# Shaping a minibinder for ribosome-binding factor A

Ribosome-binding factor A is a bacterial protein that helps the small ribosomal subunit mature. The target here came from Candidatus Doudnabacteria, and its site spanned a helix, the following loop and neighboring strands. All structures and binding effects below, however plausible, were computed rather than measured.

Target sequence: MSRRTEKVASLIQHEVGEFIIKLELPALTTISKVEITPDLKWGKLWVTVMGDDKEQKEVLSILGENLPELQRSLNQKLEMKFVPRIKFVLDHGEEYAAKINELLRKAHESR

Starting minibinder, 76 residues: QSLSYKEMLLLFFKRFEKAAKKAMKKLSPEVQKEIREQVEEIRKEVEKHVDENDQDVAMALEKKMMRLVRDVMLLQ

The binder faced the site with its N-terminal loop and helices 1 and 3. Each variant was built on the current lead, the best design up to that point, and compared with it. Substitutions always refer to the binder, and the residues they touch to the target.

## Y5D, E34A and M73R

Y5 lay against target H14, M73 against M50 and G51, and E34 had no steady partner. Predicted binding held about level, so the start remained the lead. R73 added a hydrogen bond to G51's backbone, but D5 only grazed H14, and the binder shifted, losing contact between its M59 and target Q13.

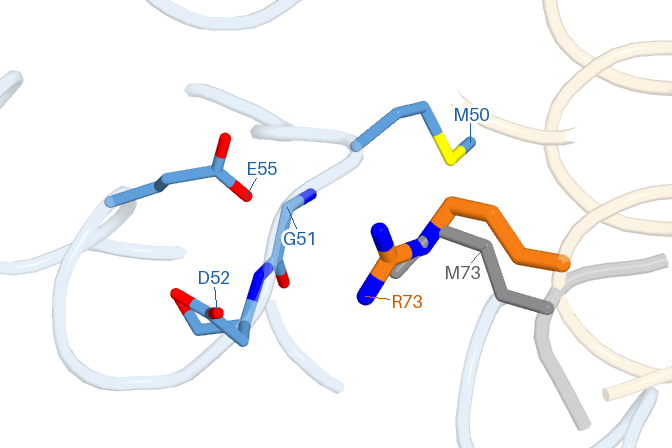
M73R near target M50, G51, D52 and E55, with the old side chain gray, the new one orange and target residues blue. Here and below, any dashes link polar atoms that lie close in one sampled model; the text follows the consensus of the predictions, so the two can differ.

## F16A, E62R and L75A

F16 rested on target L28 and L75 on L104, while E62 brushed T30. Modelled binding deteriorated. Both alanines kept their partners, but binder F12 lost I21 and T30, suggesting a looser hydrophobic core at the interface.

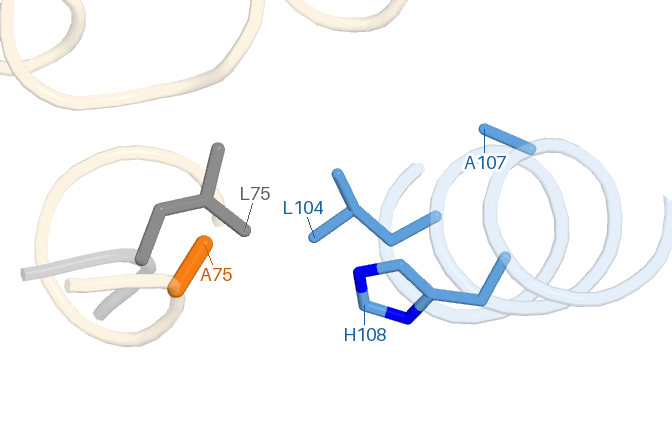
L75A beside target L104, A107 and H108.

## F16I

This time the ring on target L28 was replaced alone. The variant was expected to bind far less tightly. Isoleucine still reached L28, but binder F12 lost I21, and helix 3 lost some contact with M50 and G51. A side chain branched so near the backbone may fit this spot poorly, however hydrophobic it is.

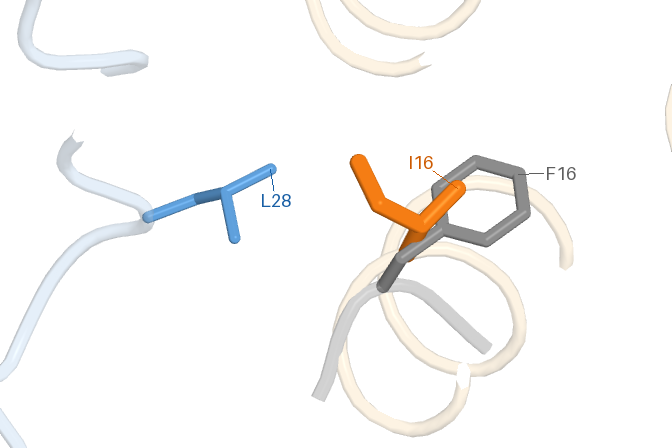
F16I and target L28.

## R15Q

R15 leaned on target I21 and hydrogen-bonded to its backbone. With glutamine, the binder likely bound tighter, by prediction, and this became the current lead. Q15 kept the hydrogen bond, while binder M8 took over from F12 against I21. A shorter, neutral donor may make the same bond with less flexibility to give up.

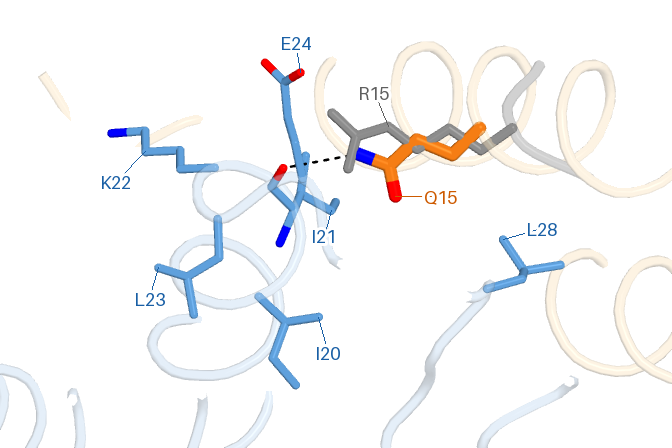
R15Q beside the target stretch from I20 to E24, and L28.

## Q15E, E62K and L74F

Q15 bonded to target I21's backbone; E62 and L74 only skimmed T30 and A98. The trio seemed to hurt computed binding badly. F74 settled onto A98, but the I21 bond vanished. A charged glutamate cannot donate to a backbone carbonyl, which may explain part of the drop.

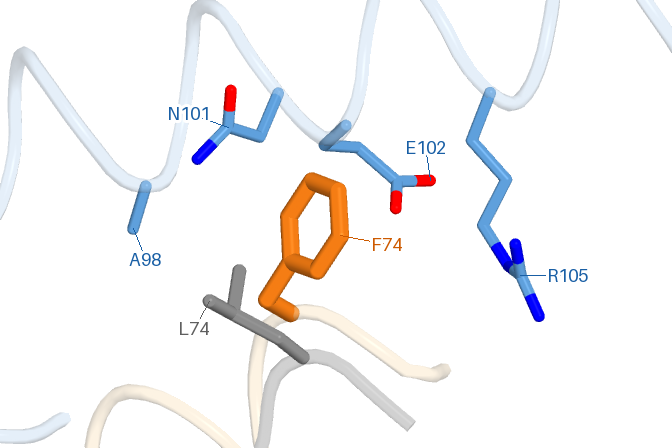
L74F near target A98, N101, E102 and R105.

## Y5T, M8F and Q76Y

Y5 touched target H14, M8 stretched across H14, G17, E18 and I21, and Q76 had no steady contact. Binding fell sharply in the model. T5 let go of H14, F8 kept only I21, and binder Q55 lost its bonds to S10. That end of the target helix seems to have been left poorly held.

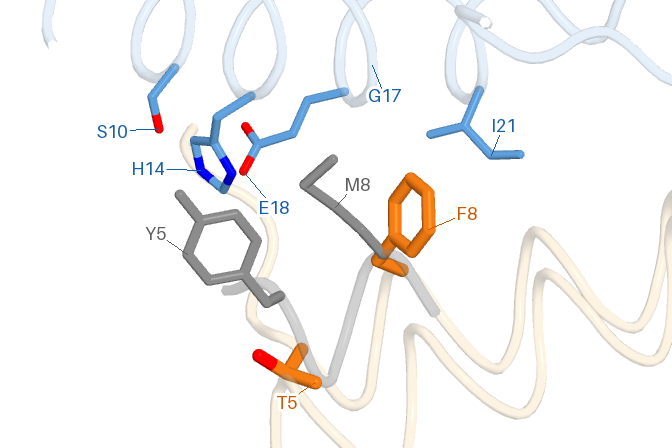
M8F and Y5T with target S10, H14, G17, E18 and I21.

## L3M, A58R and M59L

L3 made backbone hydrogen bonds to target H14 and E18 and lay against E18 and K22. M59 touched Q13, and A58 lacked a steady partner. Predicted binding improved, and the lead took all three substitutions. M3 and L59 repeated the old contacts and R58 merely brushed Q13 and H14, so the gain had no obvious source.

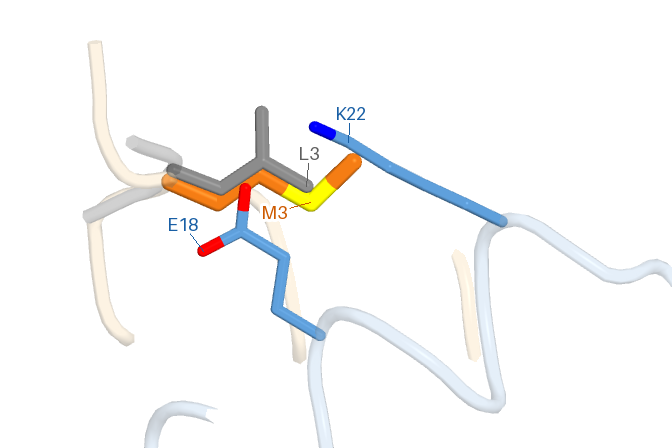
L3M beside target E18 and K22.

## S2P, F16L and L59M

S2 sat lightly by target H14, E15, E18 and K77, with F16 on L28 and L59 on Q13. Expected binding was much weaker, and no reliable bound arrangement emerged. Proline might have distorted the loop, or losing the F16 ring might have mattered.

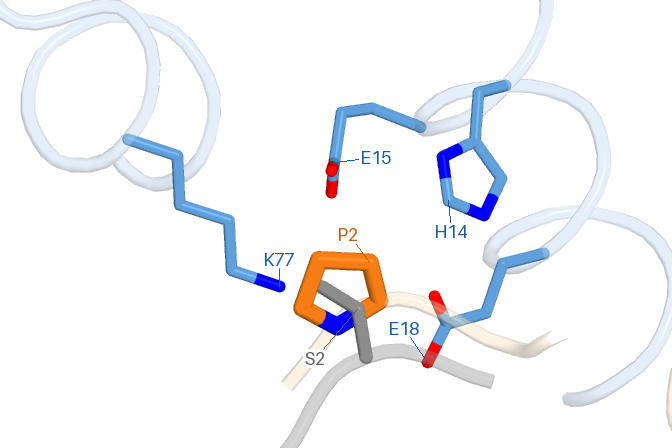
S2P, overlaid on the earlier design's pose, near target H14, E15, E18 and K77.

## M8L

M8 spanned target H14, G17, E18 and I21. With leucine as the only change, the binder was predicted to hold more loosely. L8 kept just E18 and I21. In this setting, methionine's longer, flexible chain probably covered the helix surface better.

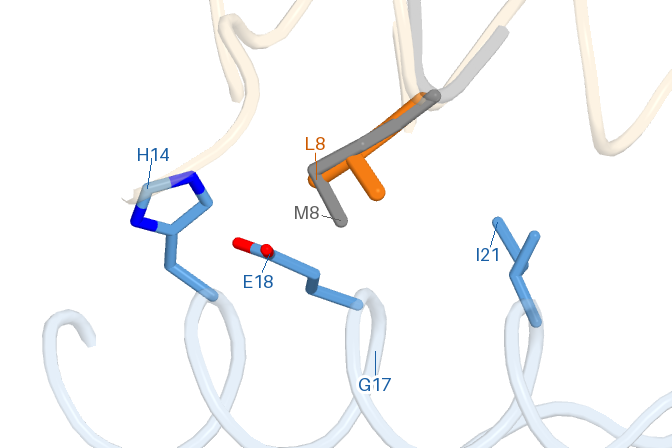
M8L against target H14, G17, E18 and I21.

## M8I, Q15H and L74Y

M8 lay along the target helix, Q15 bonded to I21's backbone, and L74 had no steady contact. The set appeared very harmful to modelled binding. The complex could not be placed with confidence, leaving no contacts to explain why.

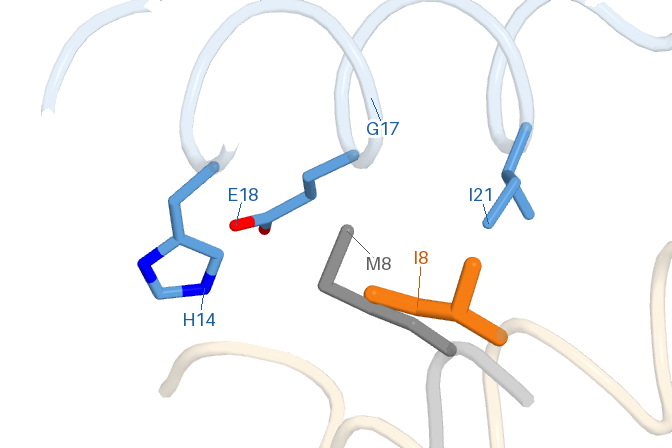
M8I, overlaid on the earlier design's pose, with target H14, G17, E18 and I21.

## Q1H, Y5D, M8L and L11A

Q1 grazed target E18, Y5 touched H14, M8 spanned H14 to I21, and L11 met I21. Binding rose, according to the model, and all four substitutions entered the lead.

D5 now hydrogen-bonded to H14, and L8 lay on H14 and E18. A11 still touched I21, binder F12 regained it, and binder Q55 added a bond to H14's backbone. Since M8L had scored worse alone, its neighbors evidently mattered; perhaps smaller side chains at 5 and 11 let the helix seat differently.

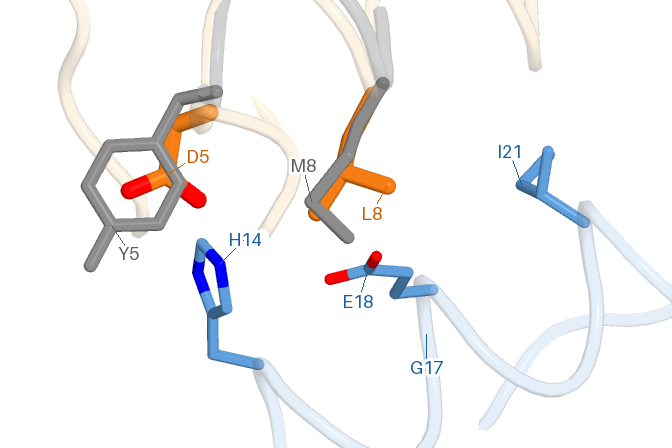
M8L and Y5D with target H14, G17, E18 and I21.

## Q15N, R58Q and E62D

Q15 bonded to target I21's backbone, R58 brushed Q13 and H14, and E62 by now hydrogen-bonded to T30. Computed binding deteriorated greatly. Both bonds disappeared, and Q58 found no steady partner. N15 and D62 preserve the old chemistry but are a carbon shorter, so reach was a likely problem.

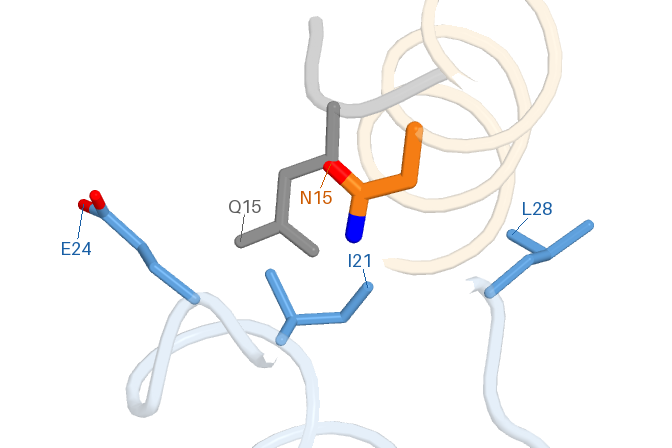
Q15N near target I21, E24 and L28.

## M3Y, Q55E and M73Q

M3 held target H14, E18 and K22. Q55 bonded to S10 and the backbones of S10 and H14, and M73 covered M50 and G51. The variant was expected to bind less tightly. Y3 kept the same contacts, and Q73 traded G51 for a bond to M50's backbone. Binder E55 retained only a bond to S10, plausibly because it lacked glutamine's donor group.

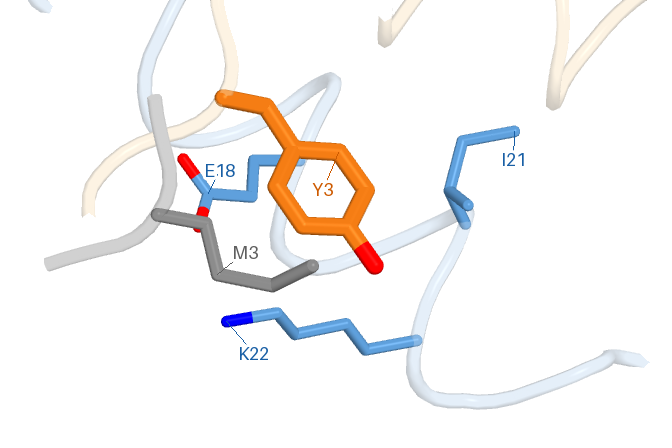
M3Y beside target E18, I21 and K22.

## M3S

M3's side chain lay on target E18 and K22, with its backbone bonded to H14 and E18. With serine, the model suggested binding much as before, and the lead kept methionine. S3 lost K22 but still hydrogen-bonded to H14 and E18, hinting that those bonds mattered more than bulk.

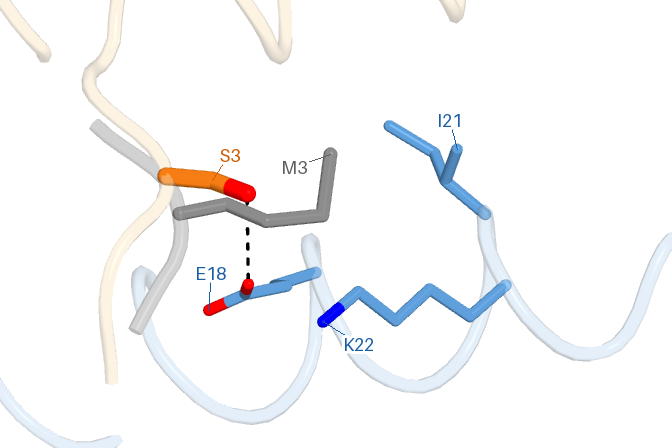
M3S beside target E18, I21 and K22.

## L8F, A19R and K22F

L8 touched target H14 and E18, A19 touched L28, and the binder's K22 formed a salt bridge with target E55. The combination looked very damaging to predicted binding. R19 took over the salt bridge, but F22 had no steady contact. F8 again lost H14, and binder A11 came off I21, perhaps displaced by the ring.

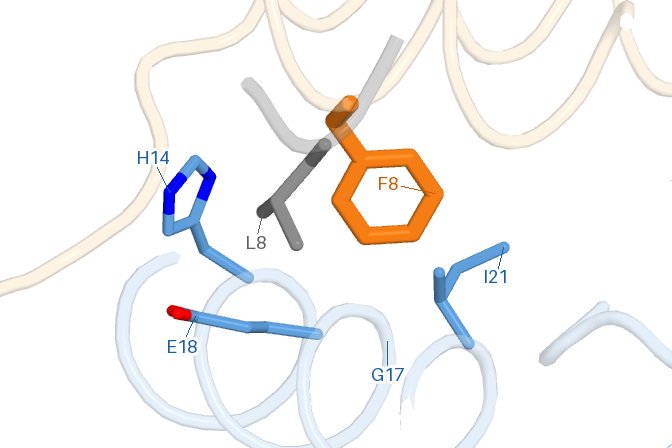
L8F against target H14, G17, E18 and I21.

## H1E, L8Y, F12S and V69W

H1 skimmed target E18 and K22, and L8 lay on H14 and E18. F12 bridged I21, L28 and T30, while V69 met L28 and M50. Modelled binding dropped steeply, with no trustworthy pose. Removing one central ring while adding bulk at 8 and 69 may have spoiled the fit.

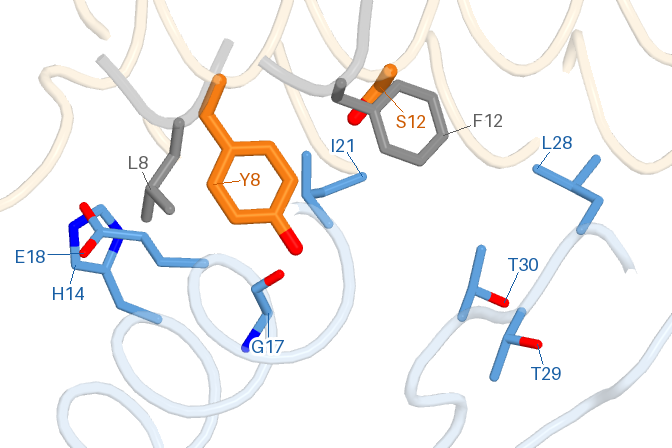
L8Y and F12S with target H14, G17, E18, I21 and L28 to T30.

## F12E

Here F12, bridging target I21, L28 and T30, changed alone. Predicted binding worsened. E12 kept only I21, and binder F16 also lost L28. A carboxylate is costly to bury and probably could not replace the ring on this largely nonpolar patch.

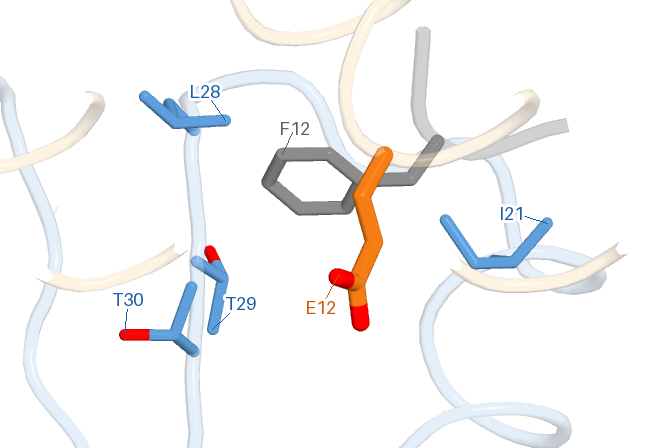
F12E with target I21, L28, T29 and T30.

## S2G, F12R and F16T

S2 lightly touched the target helix, while F12 and F16 shared L28. The variant was expected to bind far less tightly. R12 reached I21 and T30, but neither it nor T16 held L28, and binder Q15 lost its backbone bond. Uncovering L28 was a likely contributor.

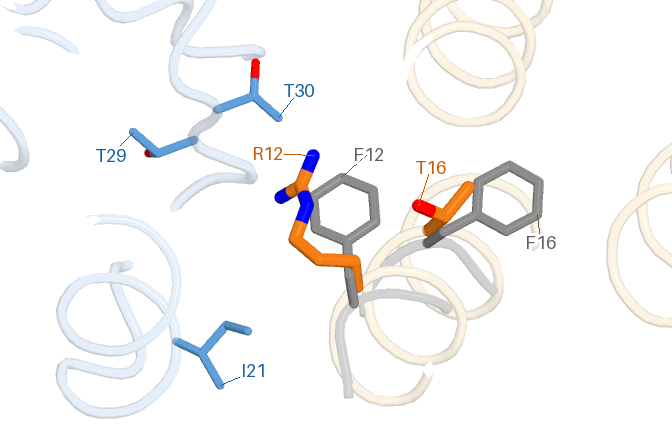
F12R and F16T, with the old binder overlaid on the new pose, near target I21, T29 and T30.

## M3Q, L8P, A11L and E62D

M3 and L8 both held target H14 and E18, A11 touched I21, and E62 bonded to T30. The binder was predicted to bind much more loosely. Its pose shifted: P8 kept E18 and L11 kept I21, but Q3 and D62 lost steady contact, and binder D5 and Q55 lost bonds to H14 and S10. Proline may have disrupted helix 1.

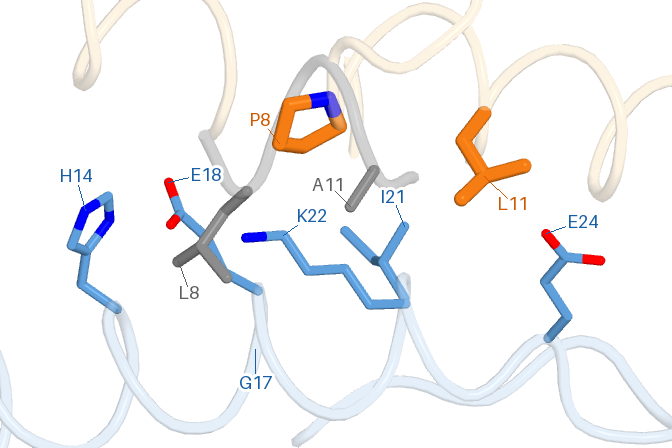
L8P and A11L with target H14, G17, E18, I21, K22 and E24.

## The resulting design

The best design carried Q1H, L3M, Y5D, M8L, L11A, R15Q, A58R and M59L. It had a confidently modelled interface and was predicted to bind far better than the start.

Final sequence: HSMSDKELLLAFFKQFEKAAKKAMKKLSPEVQKEIREQVEEIRKEVEKHVDENDQDVRLALEKKMMRLVRDVMLLQ

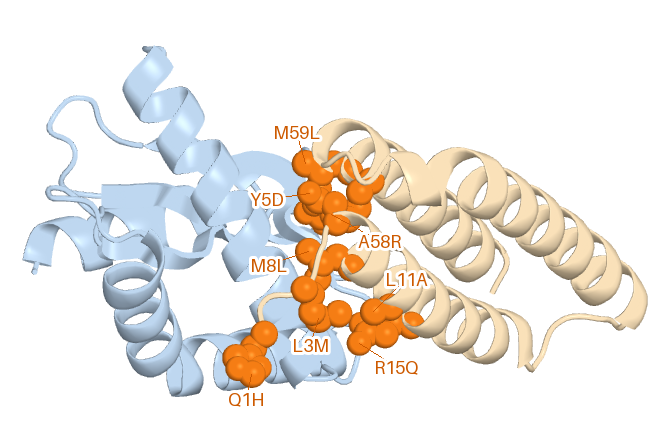
The final complex, with the target pale blue, the binder pale orange and side chains changed from the start as orange spheres.

## What this target wants

The predictions favor a hydrophobic center. Binder F12 and F16 covered target L28, with F12 also reaching I21 and T30, and changing either alone weakened predicted binding. M66, V69 and M73 extended this surface over target M50, though none was tested alone.

Around that center, they favor polar side chains with enough reach: glutamine at binder position 15 for target I21's backbone, glutamine at 55 for S10 and H14, and glutamate at 62 for T30. Only position 15 was isolated. Position 3 bonded through its backbone and tolerated serine, while position 8 suited methionine, or leucine in the company of H1, D5 and A11.

The predictions argue against charge at 12 and isoleucine at 16. On the weaker evidence of combined substitutions, they also disfavor rings at 8, acids at 15 or 55, and shorter side chains at 15 and 62.